# Tuning a nanobody against an IS200/IS605 family transposase

Target, an IS200/IS605 family transposase from Bacteroidota, or possibly one domain of it: MTHCYTQLNLQIVFAVKYRATLIEDNFKHELYGYMAANINNRSHRCLIINGMPDHIHILLQMHPSESLSSLMQIIKGSSSRWINAKYCRQQNFKWQEGYSAFSYSQSQIPVVIRYIQNQEKHHQKQTFLEEHKTILNKFNIPYDPQG

Starting nanobody: EVQLVESGGGVVQPGGSLRLSCAASGFTFSSNNMYWYRQAAGIERELIASIFTDGSAYYVKSVKGRFTISRDNSENTMYLQMNSLRAEDTGLYYCAKGKYYISNSPLASVDDIAYWGQGTLVTVSS

The site combines a helical surface, including target H29, E30, A36 and N40, with a strand from R45 to N50 and nearby Q117. The binder's CDR1 loop meets target E30, while CDR3 touches target H29 and pairs with the strand, backbone to backbone. Numbering is sequential along each chain and follows no antibody scheme.

Every structure and outcome here is a computed prediction, with no assay behind it. Each round is compared with the best design so far, called the reference.

## Round 1: A114Y

A114Y in CDR3 is expected to reduce affinity sharply. Alanine rests against target H29, whereas the tyrosine variant cannot be placed reliably on the target. The ring may be too large for the space. The starting design remains the reference.

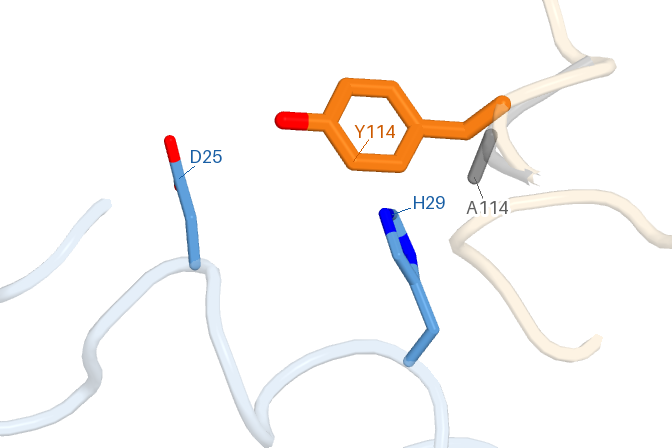
A114Y, laid onto the earlier pose, with the old side chain gray, the new one orange and target D25 and H29 blue. In every panel, a dashed line is a polar contact in that particular model; the description keeps to bonds found in a majority of the models.

## Round 2: A114N

With A114N, computed binding goes down steeply, and the change is dropped. Again no dependable pose emerges. Asparagine is much smaller than tyrosine, suggesting that the spot beside target H29 tolerates little added bulk or polarity.

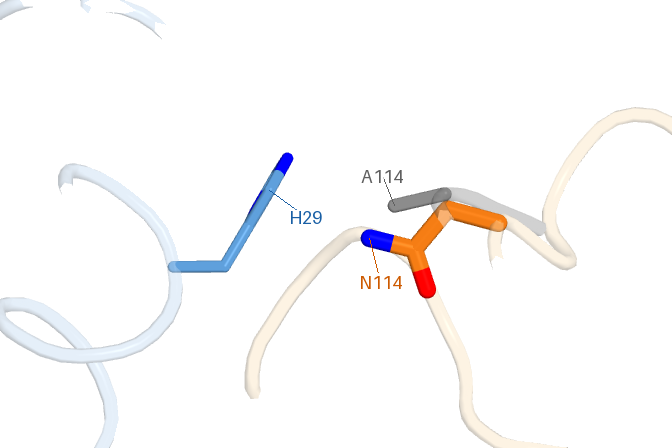
A114N beside target H29.

## Round 3: S103L

S103L in CDR3 is predicted to boost binding and enters the reference. Leucine trades serine's hydrogen bond to target R45 for packing against it, keeping the backbone pairing and packing with target L47. Elsewhere, binder K99 gains a salt bridge to target E120, and binder Y101 settles against target I48 and I49, so the benefit may be partly indirect.

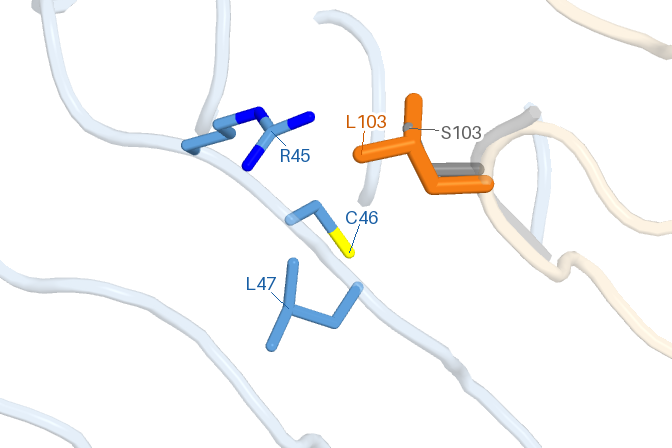
S103L with target R45, C46 and L47.

## Round 4: S31L/K97Y

The modelled interaction gets stronger with S31L/K97Y, and both changes carry forward. In CDR1, leucine extends serine's contact with target G33 to Y34. In CDR3, tyrosine lies against target H29, which lysine only grazed. Packing on target Y32 passes from binder Y100 to Y101, which leaves target L47. Both new side chains plausibly cover the helix better, but their contributions cannot be separated.

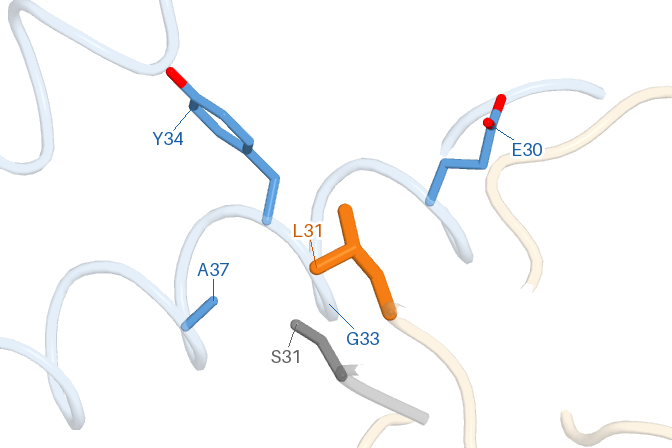
S31L with target E30, G33, Y34 and A37.

## Round 5: N32T/L103A

N32T/L103A is expected to enhance affinity and becomes the reference. In CDR1, asparagine brushed target H29 and E30, and threonine brushes only H29. Alanine keeps the backbone bond to target L47 but releases R45, which now hydrogen bonds to binder N104. Binder K99 loses its packing on target H29, and binder Y101 its bond to target N40. These mixed contacts do not clearly explain the gain.

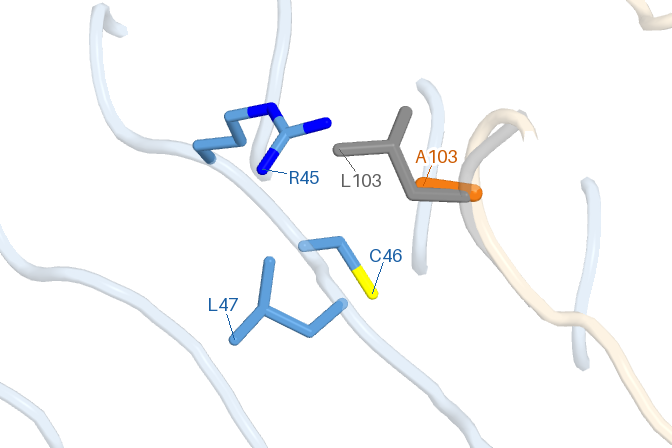
L103A with target R45, C46 and L47.

## Round 6: Y100P

Y100P in CDR3 makes the design far less likely to bind, by the model, and is discarded. Tyrosine lies against target I48, N50 and Q117 and hydrogen bonds to Q117, while the variant has no reliable placement. Proline removes the aromatic ring and restricts the backbone, possibly disturbing the adjacent strand pairing.

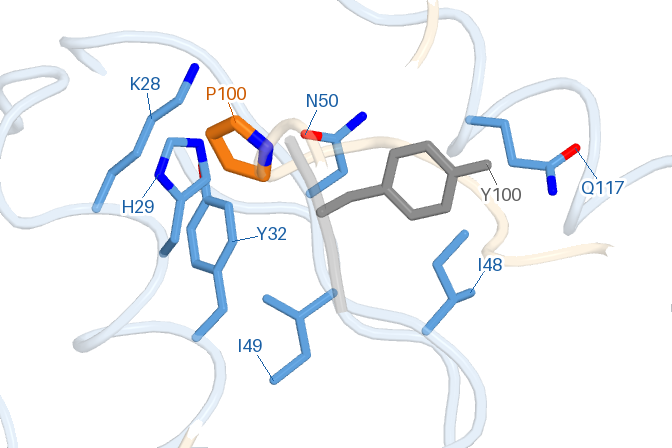
Y100P, laid onto the earlier pose, with target K28, H29, Y32, I48, I49, N50 and Q117.

## Round 7: F27H/K99N

Computed binding goes down with F27H/K99N, so the reference stands. In CDR1, histidine preserves phenylalanine's packing on target E30. In CDR3, the short, neutral asparagine only skims the target, losing the salt bridge to E120 and the backbone hydrogen bond to H29. That loss is a plausible cause, though neither change is tested alone.

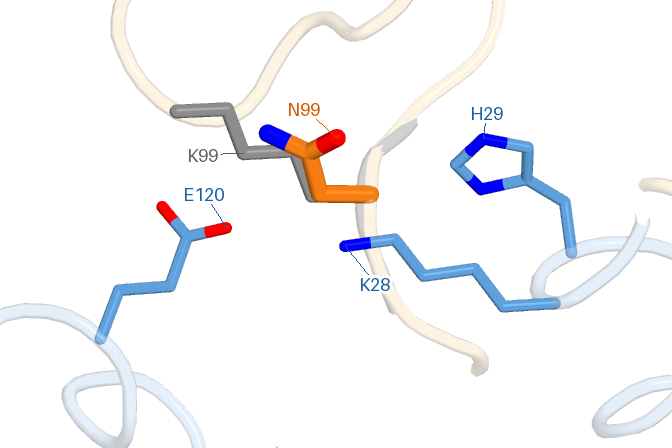
K99N with target K28, H29 and E120.

## Round 8: G98N/K99L

G98N/K99L is predicted to diminish binding and is not kept. Binder position 98 stays marginal to target H29. Leucine finds target D25 and K28 but gives up lysine's links to H29 and E120. The new packing, including binder T32 against target H29, apparently cannot offset losing the charge, glycine's flexibility, or both.

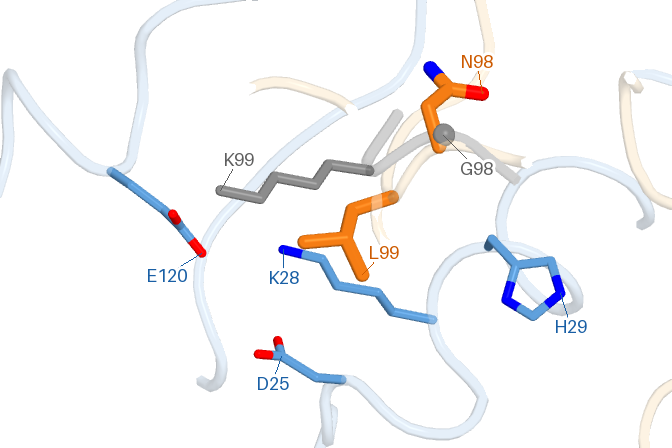
G98N/K99L with target D25, K28, H29 and E120.

## Round 9: L31F/Y100F

With L31F/Y100F the modelled interaction gets weaker, and neither change is retained. Binder F31 covers target G33 and Y34 as leucine did. Binder F100 keeps tyrosine's packing but lacks the hydroxyl for hydrogen bonding to target Q117. This suggests that the bond matters, although extra bulk at 31 could also contribute.

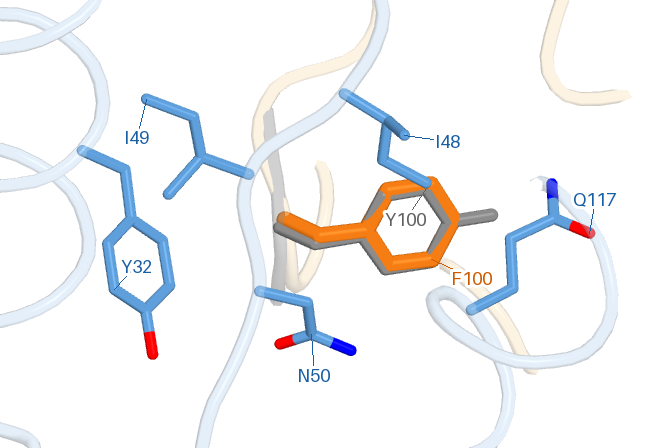
Y100F with target Y32, I48, I49, N50 and Q117.

## Round 10: F27R

F27R is expected to reduce affinity, so phenylalanine stays. Arginine still packs on target E30, adds a salt bridge to it, and reaches target N26, hydrogen bonding to its backbone. Binder T32 gains packing on target H29, while binder N104 loses its bond to target R45. The added contacts do not explain the decline, though exposed polar pairs often repay little of the cost of shedding water.

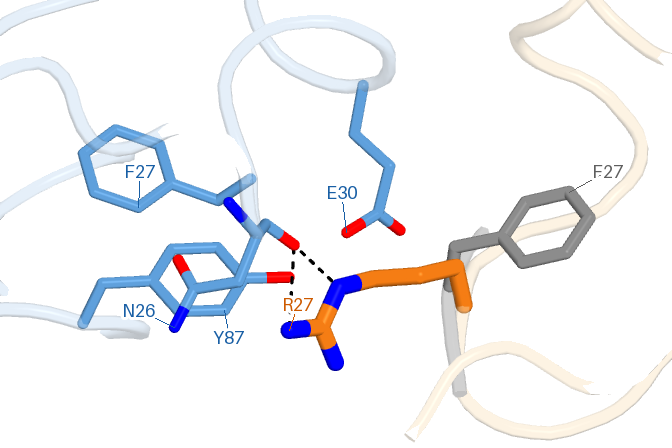
Binder change F27R with the target's N26, F27, E30 and Y87.

## Round 11: I102F

Computed binding goes down sharply with I102F in CDR3, and the reference holds. Phenylalanine keeps isoleucine's contact with target I48 and reaches I113, but the bond from binder N104 to target R45 disappears. The ring may nudge the loop out of position, though the contacts hardly account for so large a drop.

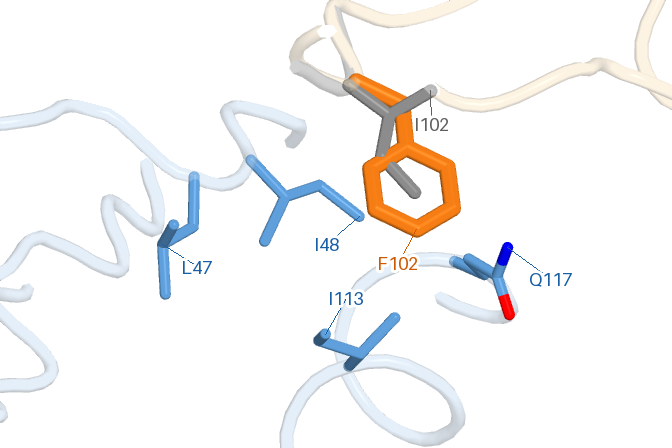
I102F with target L47, I48, I113 and Q117.

## Round 12: G26L

G26L in CDR1 leaves predicted binding about the same and is not adopted. Glycine has no lasting target contact, and leucine merely brushes target H29 and E30. Binder F27 swaps packing on target E30 for a backbone hydrogen bond, and binder T28 loses a bond to target K86. These shifts may roughly cancel.

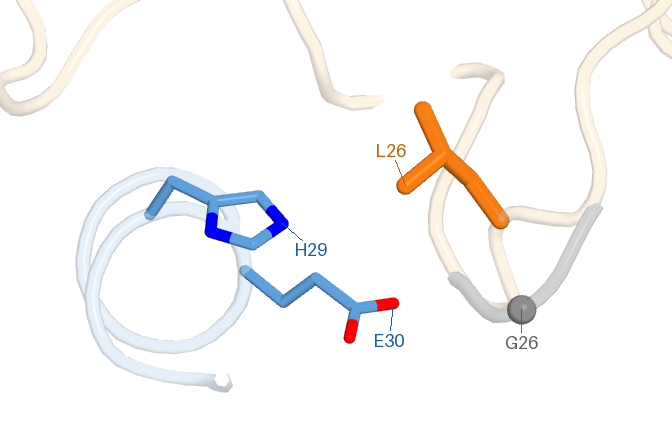
G26L, with the old binder laid onto the new pose, beside target H29 and E30.

## Round 13: I102L/A103L

By the model, I102L/A103L is much less likely to bind, and it is set aside. Binder L102 still meets target I48, and L103 adds packing on target R45 and C46. However, binder Y101 leaves target Y32, and binder N104 loses its bond to target R45. Since leucine at 103 was favorable in round 3, suspicion falls on position 102 or on the combination in this altered background.

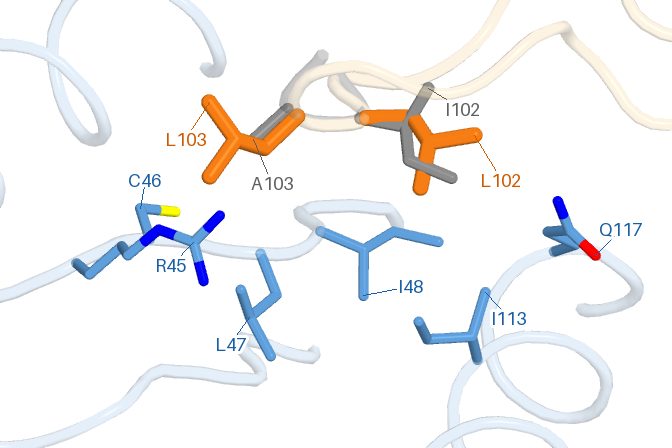
I102L/A103L with target R45, C46, L47, I48, I113 and Q117.

## Round 14: K99P

K99P is predicted to diminish binding greatly, so lysine remains. Proline sits loosely near target K28, H29, Y32 and N50, without the salt bridge to E120 or the backbone bond to H29. Its rigid backbone may explain why it fares worse than the variants carrying asparagine or leucine here.

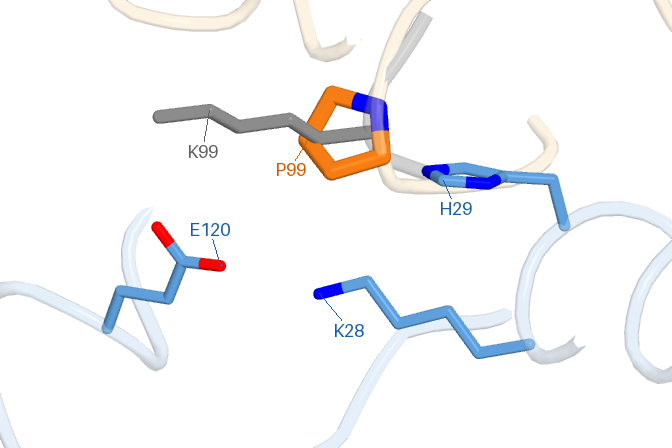
K99P with target K28, H29 and E120.

## Round 15: F27E/Y97T

The modelled interaction gets much weaker with F27E/Y97T, and both changes are dropped. Glutamate leaves target E30, perhaps through charge repulsion, and only grazes target K86. Threonine loses tyrosine's contact with target H29. Binder T28 also loses its backbone bond to target E30 and its bond to K86, so both loops give up contacts.

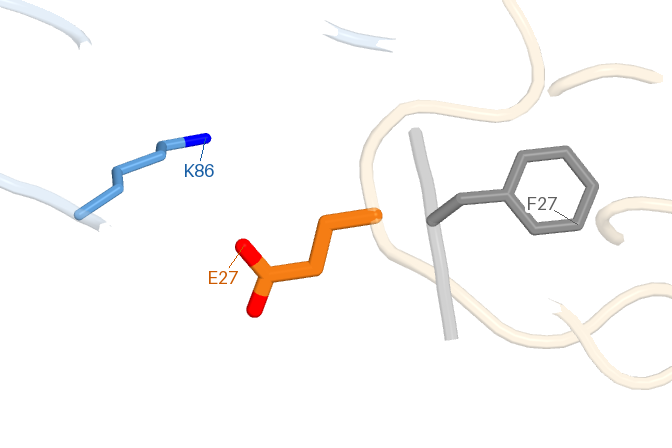
F27E, with the old binder laid onto the new pose, near target K86.

## Round 16: T32M

Computed binding goes up with T32M, which joins the reference. Where threonine scarcely reached target H29, the longer, flexible methionine lies against H29 and E30, probably filling spare room beside the helix. Binder Y101 regains its hydrogen bond to target N40, while binder T28 stops packing on target E30.

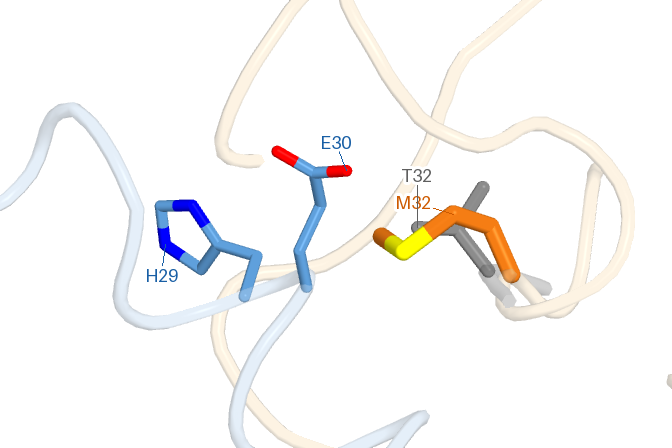
T32M with target H29 and E30.

## Round 17: Y101E/A103Q

Y101E/A103Q is expected to reduce affinity severely and is discarded. In the reference, tyrosine covers target A36, C46, I48 and I49 and bonds to N40, and binder positions 101 and 103 pair with the backbone of target I49 and L47. In the variant the pose shifts, and neither new residue holds a contact. A charge on this largely nonpolar patch is a likely cause, but glutamine may share the blame.

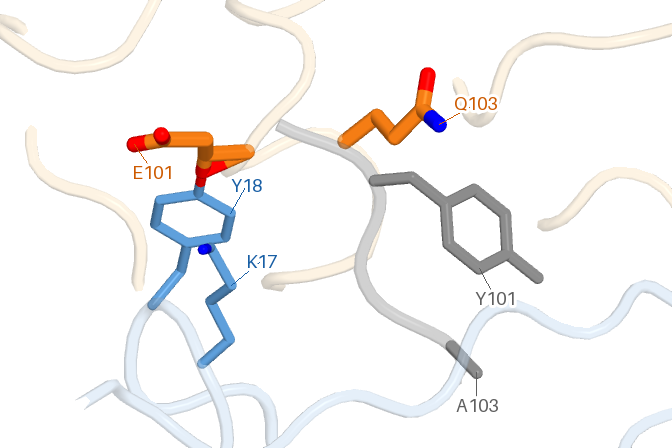
Y101E/A103Q, with the old binder laid onto the new pose, and target K17 and Y18.

## Round 18: K99F/N104D

K99F/N104D is predicted to diminish binding, leaving the reference unchanged. Phenylalanine trades the salt bridge with target E120 for packing on K28, while aspartate turns the hydrogen bond with target R45 into a salt bridge. Target H29 gains a hydrogen bond with binder Y97 but loses contact with binder A114. The new bridge apparently does not make up for the losses.

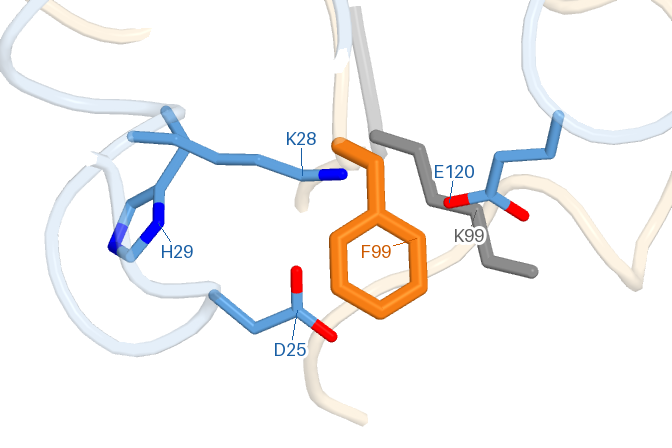
K99F with target D25, K28, H29 and E120.

## What this target wants from a binder

The best design is the reference from round 16. It differs from the start by S31L/N32M/K97Y/S103A, has a confidently predicted interface, and is far more likely to bind, by the model.

Final nanobody: EVQLVESGGGVVQPGGSLRLSCAASGFTFSLMNMYWYRQAAGIERELIASIFTDGSAYYVKSVKGRFTISRDNSENTMYLQMNSLRAEDTGLYYCAYGKYYIANSPLASVDDIAYWGQGTLVTVSS

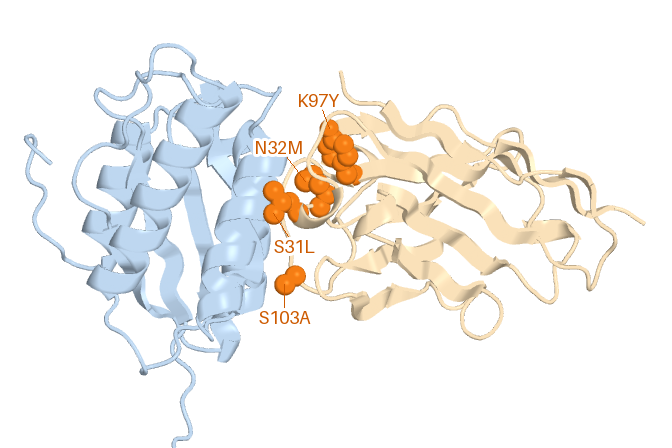
The final complex, with the target pale blue, the binder pale orange and side chains that differ from the start as orange spheres.

The predictions favor a CDR3 that pairs with the backbone of target L47 and I49. Binder Y101 spans helix and strand, Y100 offers a ring and a hydroxyl to target Q117, and the β-branched I102 fits against target I48. A small alanine suffices at binder 103, with N104 bonding to target R45. Binder 99 is best served by a long, positive side chain that reaches target E120.

Along the helix, the predictions favor uncharged packing groups: binder F27 on target E30, L31 on target G33 and Y34, M32 on target H29 and E30, and Y97 and a small A114 on target H29. Binder T28 adds hydrogen bonds to target E30 and K86.

In the binder, they argue against proline at 99 or 100, larger residues at 114, a ring at 102 and charge at 27. Paired changes also cast doubt on leucine at 102 and glutamate at 101. Extra contacts alone are a poor guide, since several variants add them while computed binding goes down.